# Design review: a minibinder against a bacterial heme-binding protein

This site on a bacterial heme-binding protein mixes aromatic side chains and prolines with charged and polar groups, spread over helices and loops. A binder has to cover the greasy surfaces without leaving their polar neighbors cut off from water and unpaired. All structures and outcomes here are computed, not measured.

Target sequence: MAVEEPKFQVLAQDGGFEVRQYAPLIVAETWVEGDMDAASNKGFRAIADYIFGNNTSPQNQQSSKIAMTAPVTLEPQGQPTKLAMTAPVTVQPAAEAPGWVAAQRWRVQFVMPGQYTLAALPQPNNSAVTLREVPGKTVAVVTYSGFNTDSRIQTETQALLGWMQTRQLVAAGPAQLARYDPPWTLPFWRRNEIQIEIKAAGS

Starting design, 71 residues: EDYEYTETFVYYKRDISKERARRLGYRMARVILRELNKQEGGWRFVSFEMFEADMGGKEWYVVNLVYRRRR

A model of the two together, with the target as the first chain:
Amino acid sequence: MAVEEPKFQVLAQDGGFEVRQYAPLIVAETWVEGDMDAASNKGFRAIADYIFGNNTSPQNQQSSKIAMTAPVTLEPQGQPTKLAMTAPVTVQPAAEAPGWVAAQRWRVQFVMPGQYTLAALPQPNNSAVTLREVPGKTVAVVTYSGFNTDSRIQTETQALLGWMQTRQLVAAGPAQLARYDPPWTLPFWRRNEIQIEIKAAGS
Amino acid sequence: EDYEYTETFVYYKRDISKERARRLGYRMARVILRELNKQEGGWRFVSFEMFEADMGGKEWYVVNLVYRRRR
Repeated sequence: MAVEEPKFQVLAQDGGFEVRQYAPLIVAETWVEGDMDAASNKGFRAIADYIFGNNTSPQNQQSSKIAMTAPVTLEPQGQPTKLAMTAPVTVQPAAEAPGWVAAQRWRVQFVMPGQYTLAALPQPNNSAVTLREVPGKTVAVVTYSGFNTDSRIQTETQALLGWMQTRQLVAAGPAQLARYDPPWTLPFWRRNEIQIEIKAAGS
Repeated sequence: EDYEYTETFVYYKRDISKERARRLGYRMARVILRELNKQEGGWRFVSFEMFEADMGGKEWYVVNLVYRRRR
């Protein structure tokens, strides 16, 4: 089953390393406390629930807020919308963390299908999930397969940083892990990436 | 302190019996252990958990596998 992926242009390629220019996109995202495994599980569940119908369509949306001073009749509102799955799911440590292992707070993101504007997307029912527009950005990437043990993620991150240094590319933020395959894919077939946003030329 | 690695995967409940999901889960646990040790040696299998969850209006068997490796 092929799923939609974010659009980008390849600016440079060297084996498993790439520099990509991503088009603007919309993400569903949530912040989760704990280690990376906990963040991946909780974040994925929250966003998957949104995608599969834990949402309220803007076409059917009505206010359900209750005024403290007046009786209000509340009725079920809106039909849930099932959105198409996209890839990847990304996990990123909070910017203040010194690295993967020490992070205690994580941003989990899932890219929305490209056909939607922010106004057209159904609203998350879960307040922990937010929608956000992301401008186009330049990203350095290393692609690999296998298990995302702490050691493997650290190794691939260091390889990408070393490659960036040889190309004089400057990181603009923390690395993120992108996972392209569902949990039932065998680990040696899984496509993984470490991604680091880089500063635009002349910044 | 031990390094820990967790794998989670799911089986759609309408496609598989509980007994078959458990058998496939244990088989996957052994495959994963072998492949983990090819990537980085010293891993051992610690626990198998299977429970049911509702996600996206569907019911799933969820399998959690825990592995540990001595530092």

Target residues are always marked as such; all others belong to the binder. Each trial is built on, and compared with, the best design so far.

## The helix and the loops

In silico, the I32M+L36I+G56Y variant's affinity is on par with the starting design, which stays in place. M32 and I36 keep their predecessors' contacts, including target F147. Y56 reaches target F44, A48 and F52, but the pose shifts and M55 loses target F44, so gain and loss may cancel.

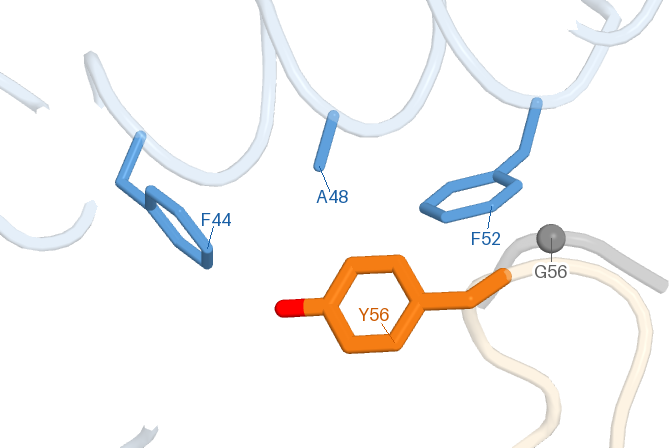
G56Y beside target F44, A48 and F52, with the old residue gray, the new one orange and the target's residues blue. Only one of the repeated predictions is pictured each time, with dashes for its possible hydrogen bonds; the description keeps to bonds found in a majority of the models.

With E35Y+L36V+G56K in place, predicted binding is far weaker. E35 and L36 originally lie against target F147, and disturbing them may be costly. The variant cannot be placed reliably, however, so its contacts offer no explanation.

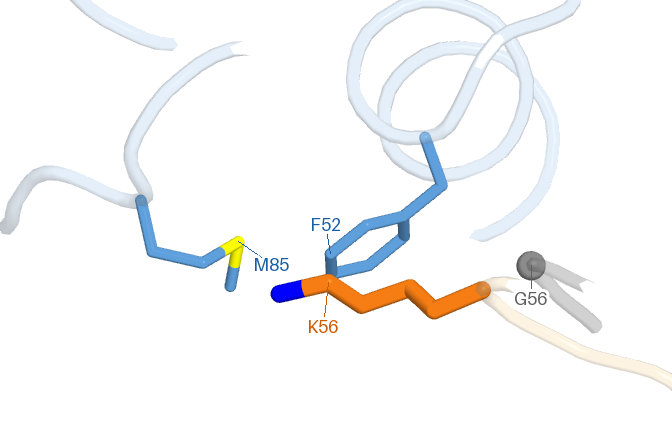
G56K, laid onto the earlier design's pose, with target F52 and M85.

Swap in Q39E+G56M and the design ends up a weaker binder in the model. Q39 hydrogen-bonds to target R152 and the backbone of target F147. Glutamate lacks the amide's hydrogen-bond donor, but the variant's pose is uncertain and neither mutation can be singled out.

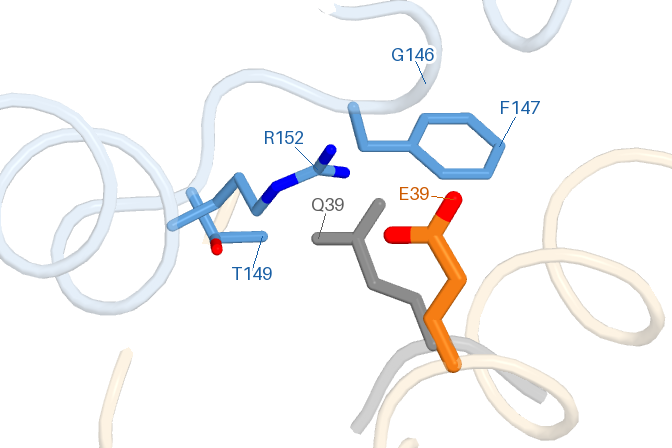
Q39E with target G146, F147, T149 and R152.

Adding E40F+F51Y is expected to make binding far weaker. Phenylalanine's ring cannot hydrogen-bond as E40 does to target T149 and the backbone of target R152, while F51 has no lasting contact to lose. Without a trustworthy pose, position 40 is only a suspect.

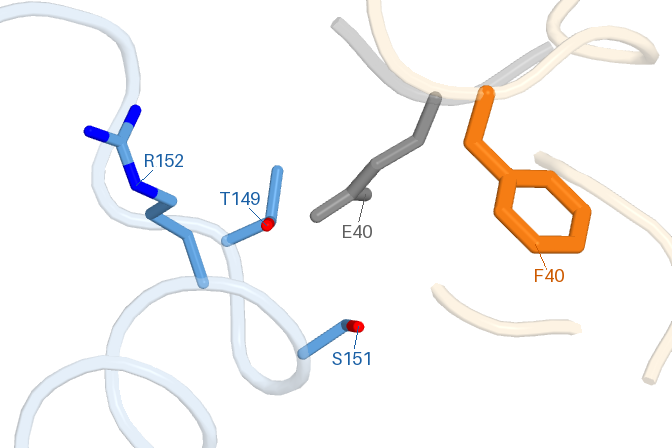
E40F, laid onto the earlier design's pose, with target T149, S151 and R152.

## The first and second strands

In silico, A53D+G56A improves affinity and becomes the best design so far. Where A53 has no steady partner, D53 forms a salt bridge with target R45. A56 rests against target F52, which glycine only grazes. Either the charge pair or the methyl against the ring could account for the gain.

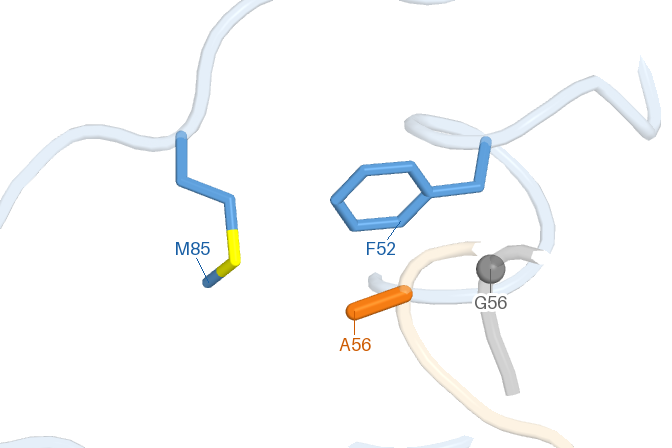
G56A with target F52 and M85, the old binder laid onto the new pose.

With T6Y+F9H+Q39E in place, predicted binding is stronger, and all three mutations carry forward. The pose shifts: position 6, formerly marginal, takes over from Y5 against target F147, N148 and T149, and E4 reaches target D150. H9 gains a hydrogen bond to target N41, while E39 trades glutamine's hydrogen bonds for a salt bridge with target R152. Their separate contributions are unresolved.

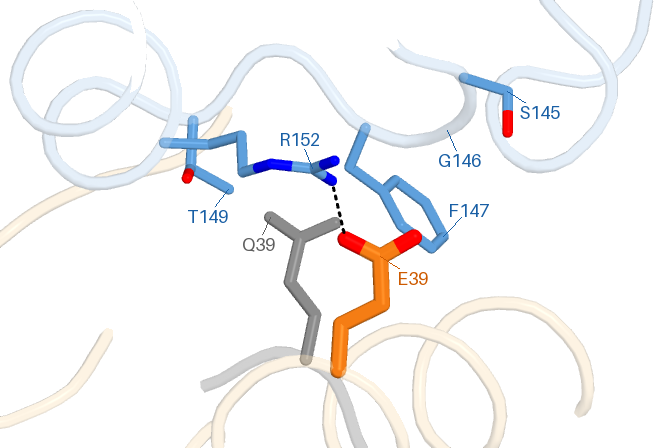
Q39E with target S145, G146, F147, T149 and R152.

Swap in Y6L+D54E and the modelled binding ends up weaker. L6 keeps target T149 but loses target F147 and N148, whereas E54 preserves the backbone hydrogen bond from position 54 to target R45. Losing the broad aromatic ring seems the likelier cause.

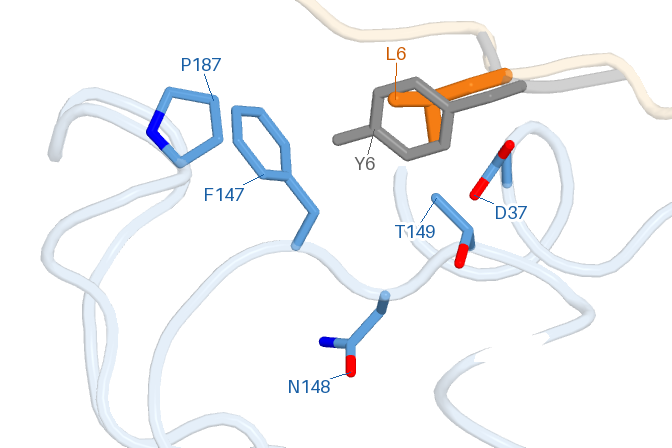
Y6L with target D37, F147, N148, T149 and P187.

Adding E4R+L36F is predicted to make binding far weaker. Despite sharing the charge of target D150, E4 hydrogen-bonds to that residue's backbone and to target S151; R4 merely brushes the serine. The bulkier F36 adds contact with target T149, while Y6 loses target N148 and R69 loses target S151. Lost hydrogen bonds or crowding could be responsible.

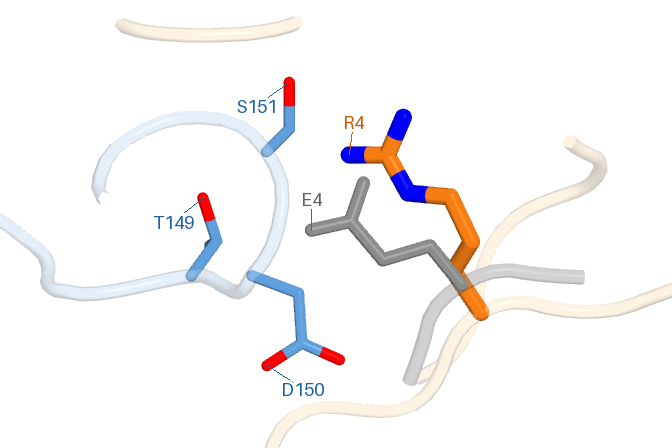
E4R with target T149, D150 and S151.

In silico, the affinity of E35D+D53I+M55V declines sharply. The shorter D35 loses target F188, and I53 touches target R45 without pairing with its charge. V55 hardly reaches target F44, R45 and W184, which methionine covers. All three losses plausibly contribute.

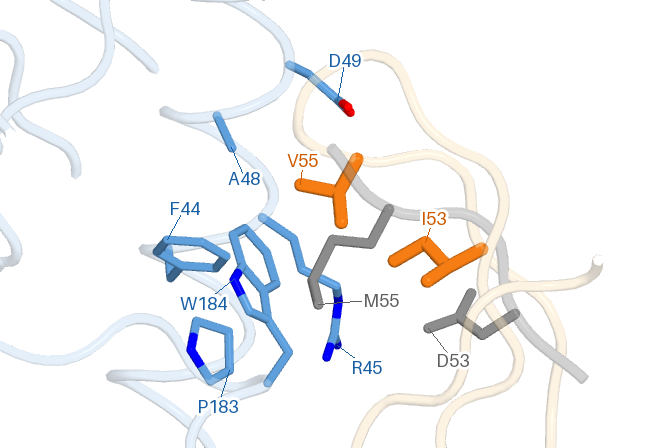
M55V+D53I with target F44, R45, A48, D49, P183 and W184.

With E4Q+L36I in place, computed binding is weaker. Q4 keeps a hydrogen bond to target S151 but loses those to the target backbone, and R69 also lets go of that serine. I36 still meets target F147, which points tentatively to position 4.

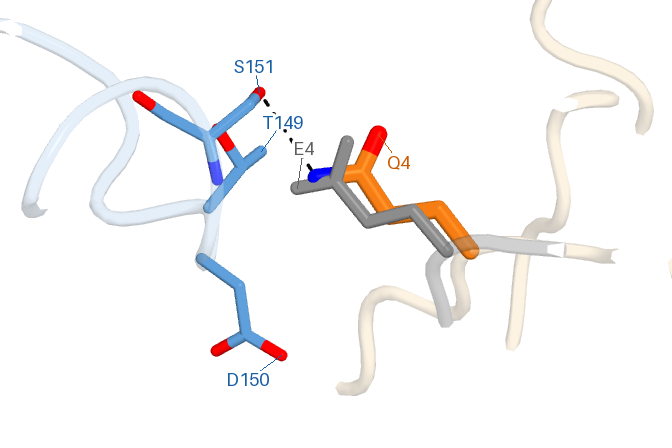
E4Q with target T149, D150 and S151.

Swap in Y11W+D53E and the variant is predicted to bind much like the best design so far, so it is not kept. W11 retains contact with target P183 and W184 and adds a hydrogen bond to the proline's backbone. E53 preserves the salt bridge with target R45, but D54 loses its bond to that arginine, perhaps offsetting any gain.

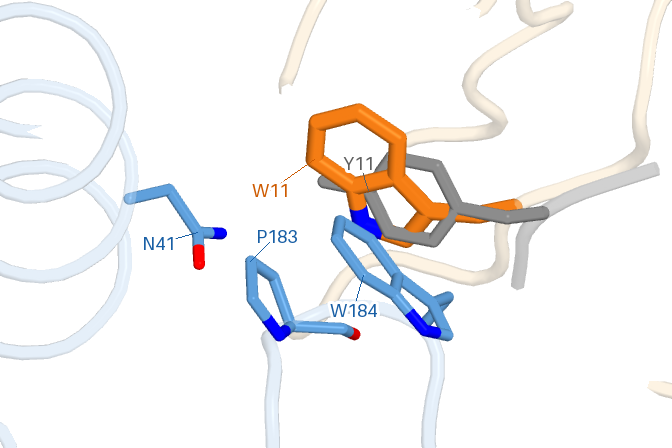
Y11W with target N41, P183 and W184.

Adding H9E+E35D+E39D is expected to make binding far weaker. E9 loses the hydrogen bond to target N41, and D39 loses both target F147 and the salt bridge with target R152. D35 still touches target F147 and F188. Aspartate may simply be too short at position 39.

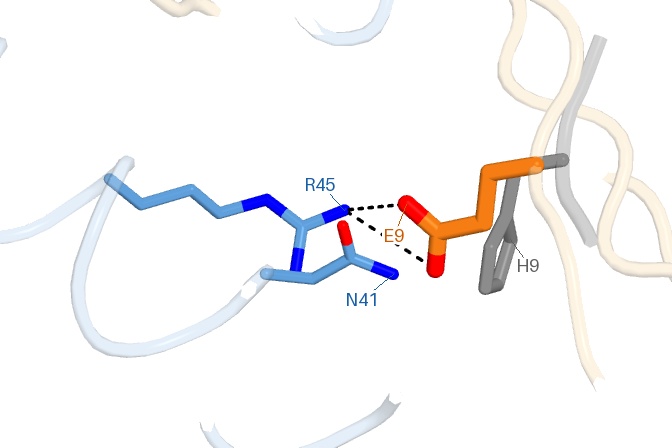
H9E with target N41 and R45.

In silico, E7N+D54L is on par with the best design so far and is not kept. N7 replaces a like-charge encounter with target D37 with a hydrogen bond, while L54 loses the backbone bond to target R45. The effects may balance.

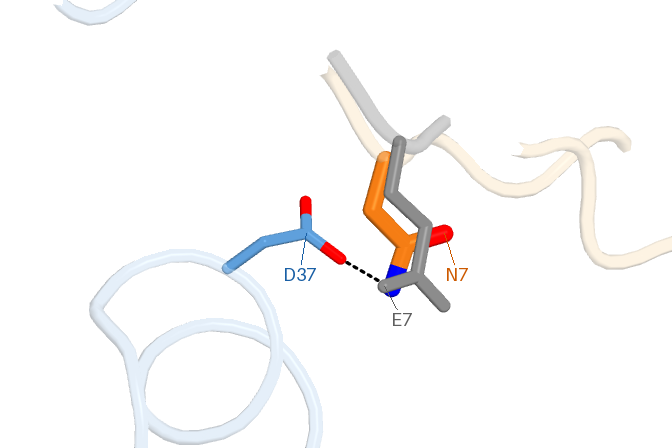
E7N with target D37.

## Around the target's F147–R152 stretch

With E40R+R69P in place, predicted binding is far weaker. Position 40 only skims target S151 with either side chain. P69 loses arginine's hydrogen bond to that serine, and E4 and E39 lose some packing. Proline, which lacks a backbone NH, may distort the third strand.

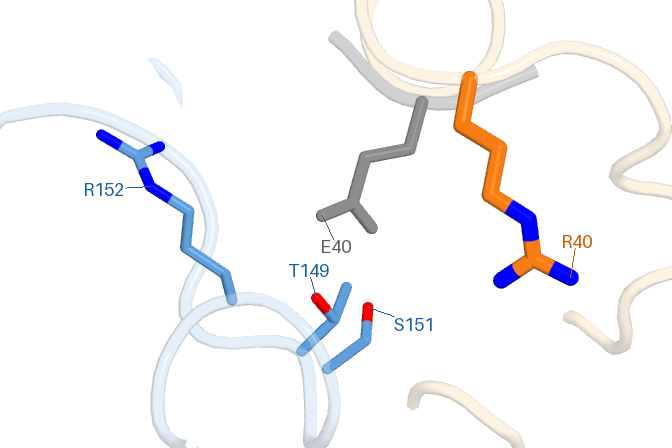
E40R with target T149, S151 and R152.

Swap in E39Q+M55L and the result is a stronger predicted binder, which becomes the best design so far. Q39 gives up the salt bridge but hydrogen-bonds to target T149, R152 and the F147 backbone, suggesting that an amide suits this spot. L55 covers target F44, R45 and W184 as methionine does, and may also contribute. The gain comes despite H9 losing its bond to target N41.

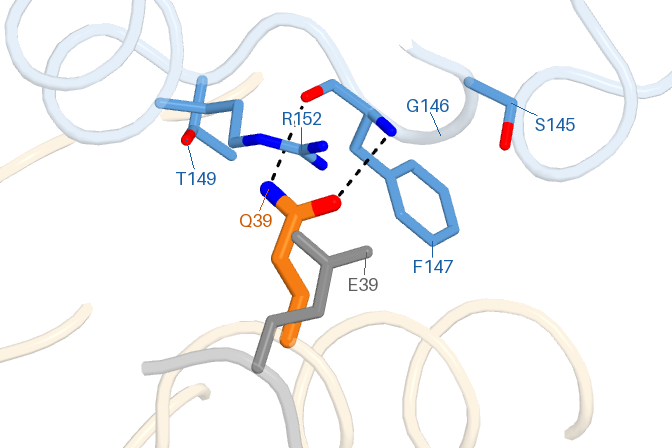
E39Q with target S145, G146, F147, T149 and R152.

Adding Y6R+Y11P+R71V is expected to make binding far weaker. R6 forms salt bridges with target D37 and D150 but leaves target F147, and E4 loses target S151. P11 still touches target P183 and W184, though proline may strain the strand. R71 has little contact to lose. The new charge pairs apparently cannot compensate.

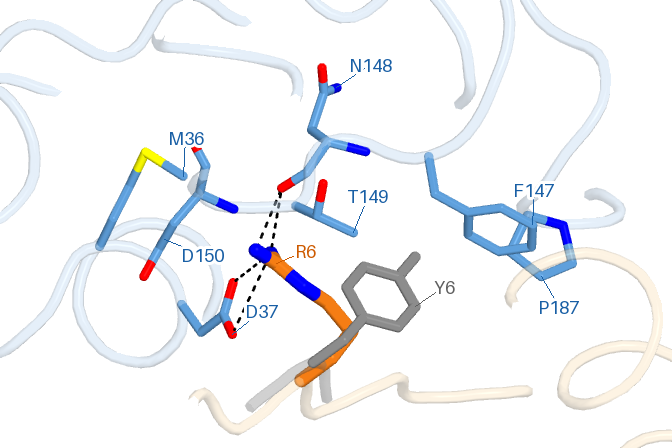
Y6R with target M36, D37, F147, N148, T149, D150 and P187.

## The whole interface

The best design overall is the start plus T6Y+F9H+A53D+M55L+G56A, with position 39 back at glutamine. It is predicted to bind far better than the start, through a confidently modelled interface.

Final design: EDYEYYETHVYYKRDISKERARRLGYRMARVILRELNKQEGGWRFVSFEMFEDDLAGKEWYVVNLVYRRRR

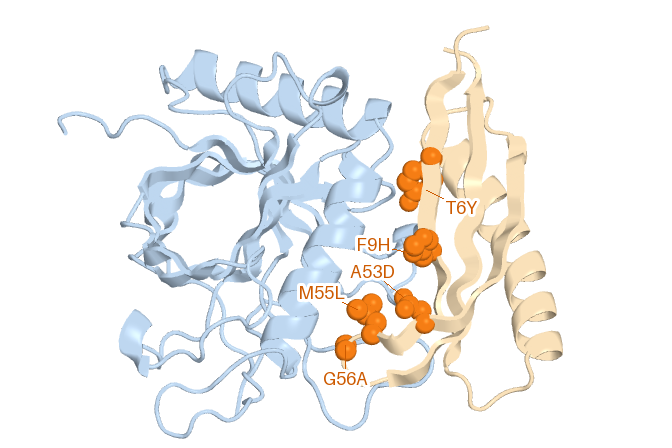
The final complex, with the target pale blue, the binder pale orange and side chains that differ from the start as orange spheres.

The predictions favor broad coverage of the target's rings, although no mutation is tested alone. An aromatic at position 6 joins I32, E35, L36 and Q39 around target F147, while M28 and V31 help cover target F188. Leucine or methionine at 55 reaches target F44 and W184, an aromatic at 11 meets target P183 and W184, and alanine at 56 touches target F52.

Around these patches, the predictions favor polar groups with the reach to meet their partners: glutamate at 4 for the target D150–S151 backbone, glutamine at 39 for target T149 and R152, an acid at 53 for target R45, and arginine at 69 for target S151. They disfavor variants that shorten positions 35, 39 or 55, put proline in a strand, or give up existing packing and hydrogen bonds at 4 or 6 for a seemingly complementary charge.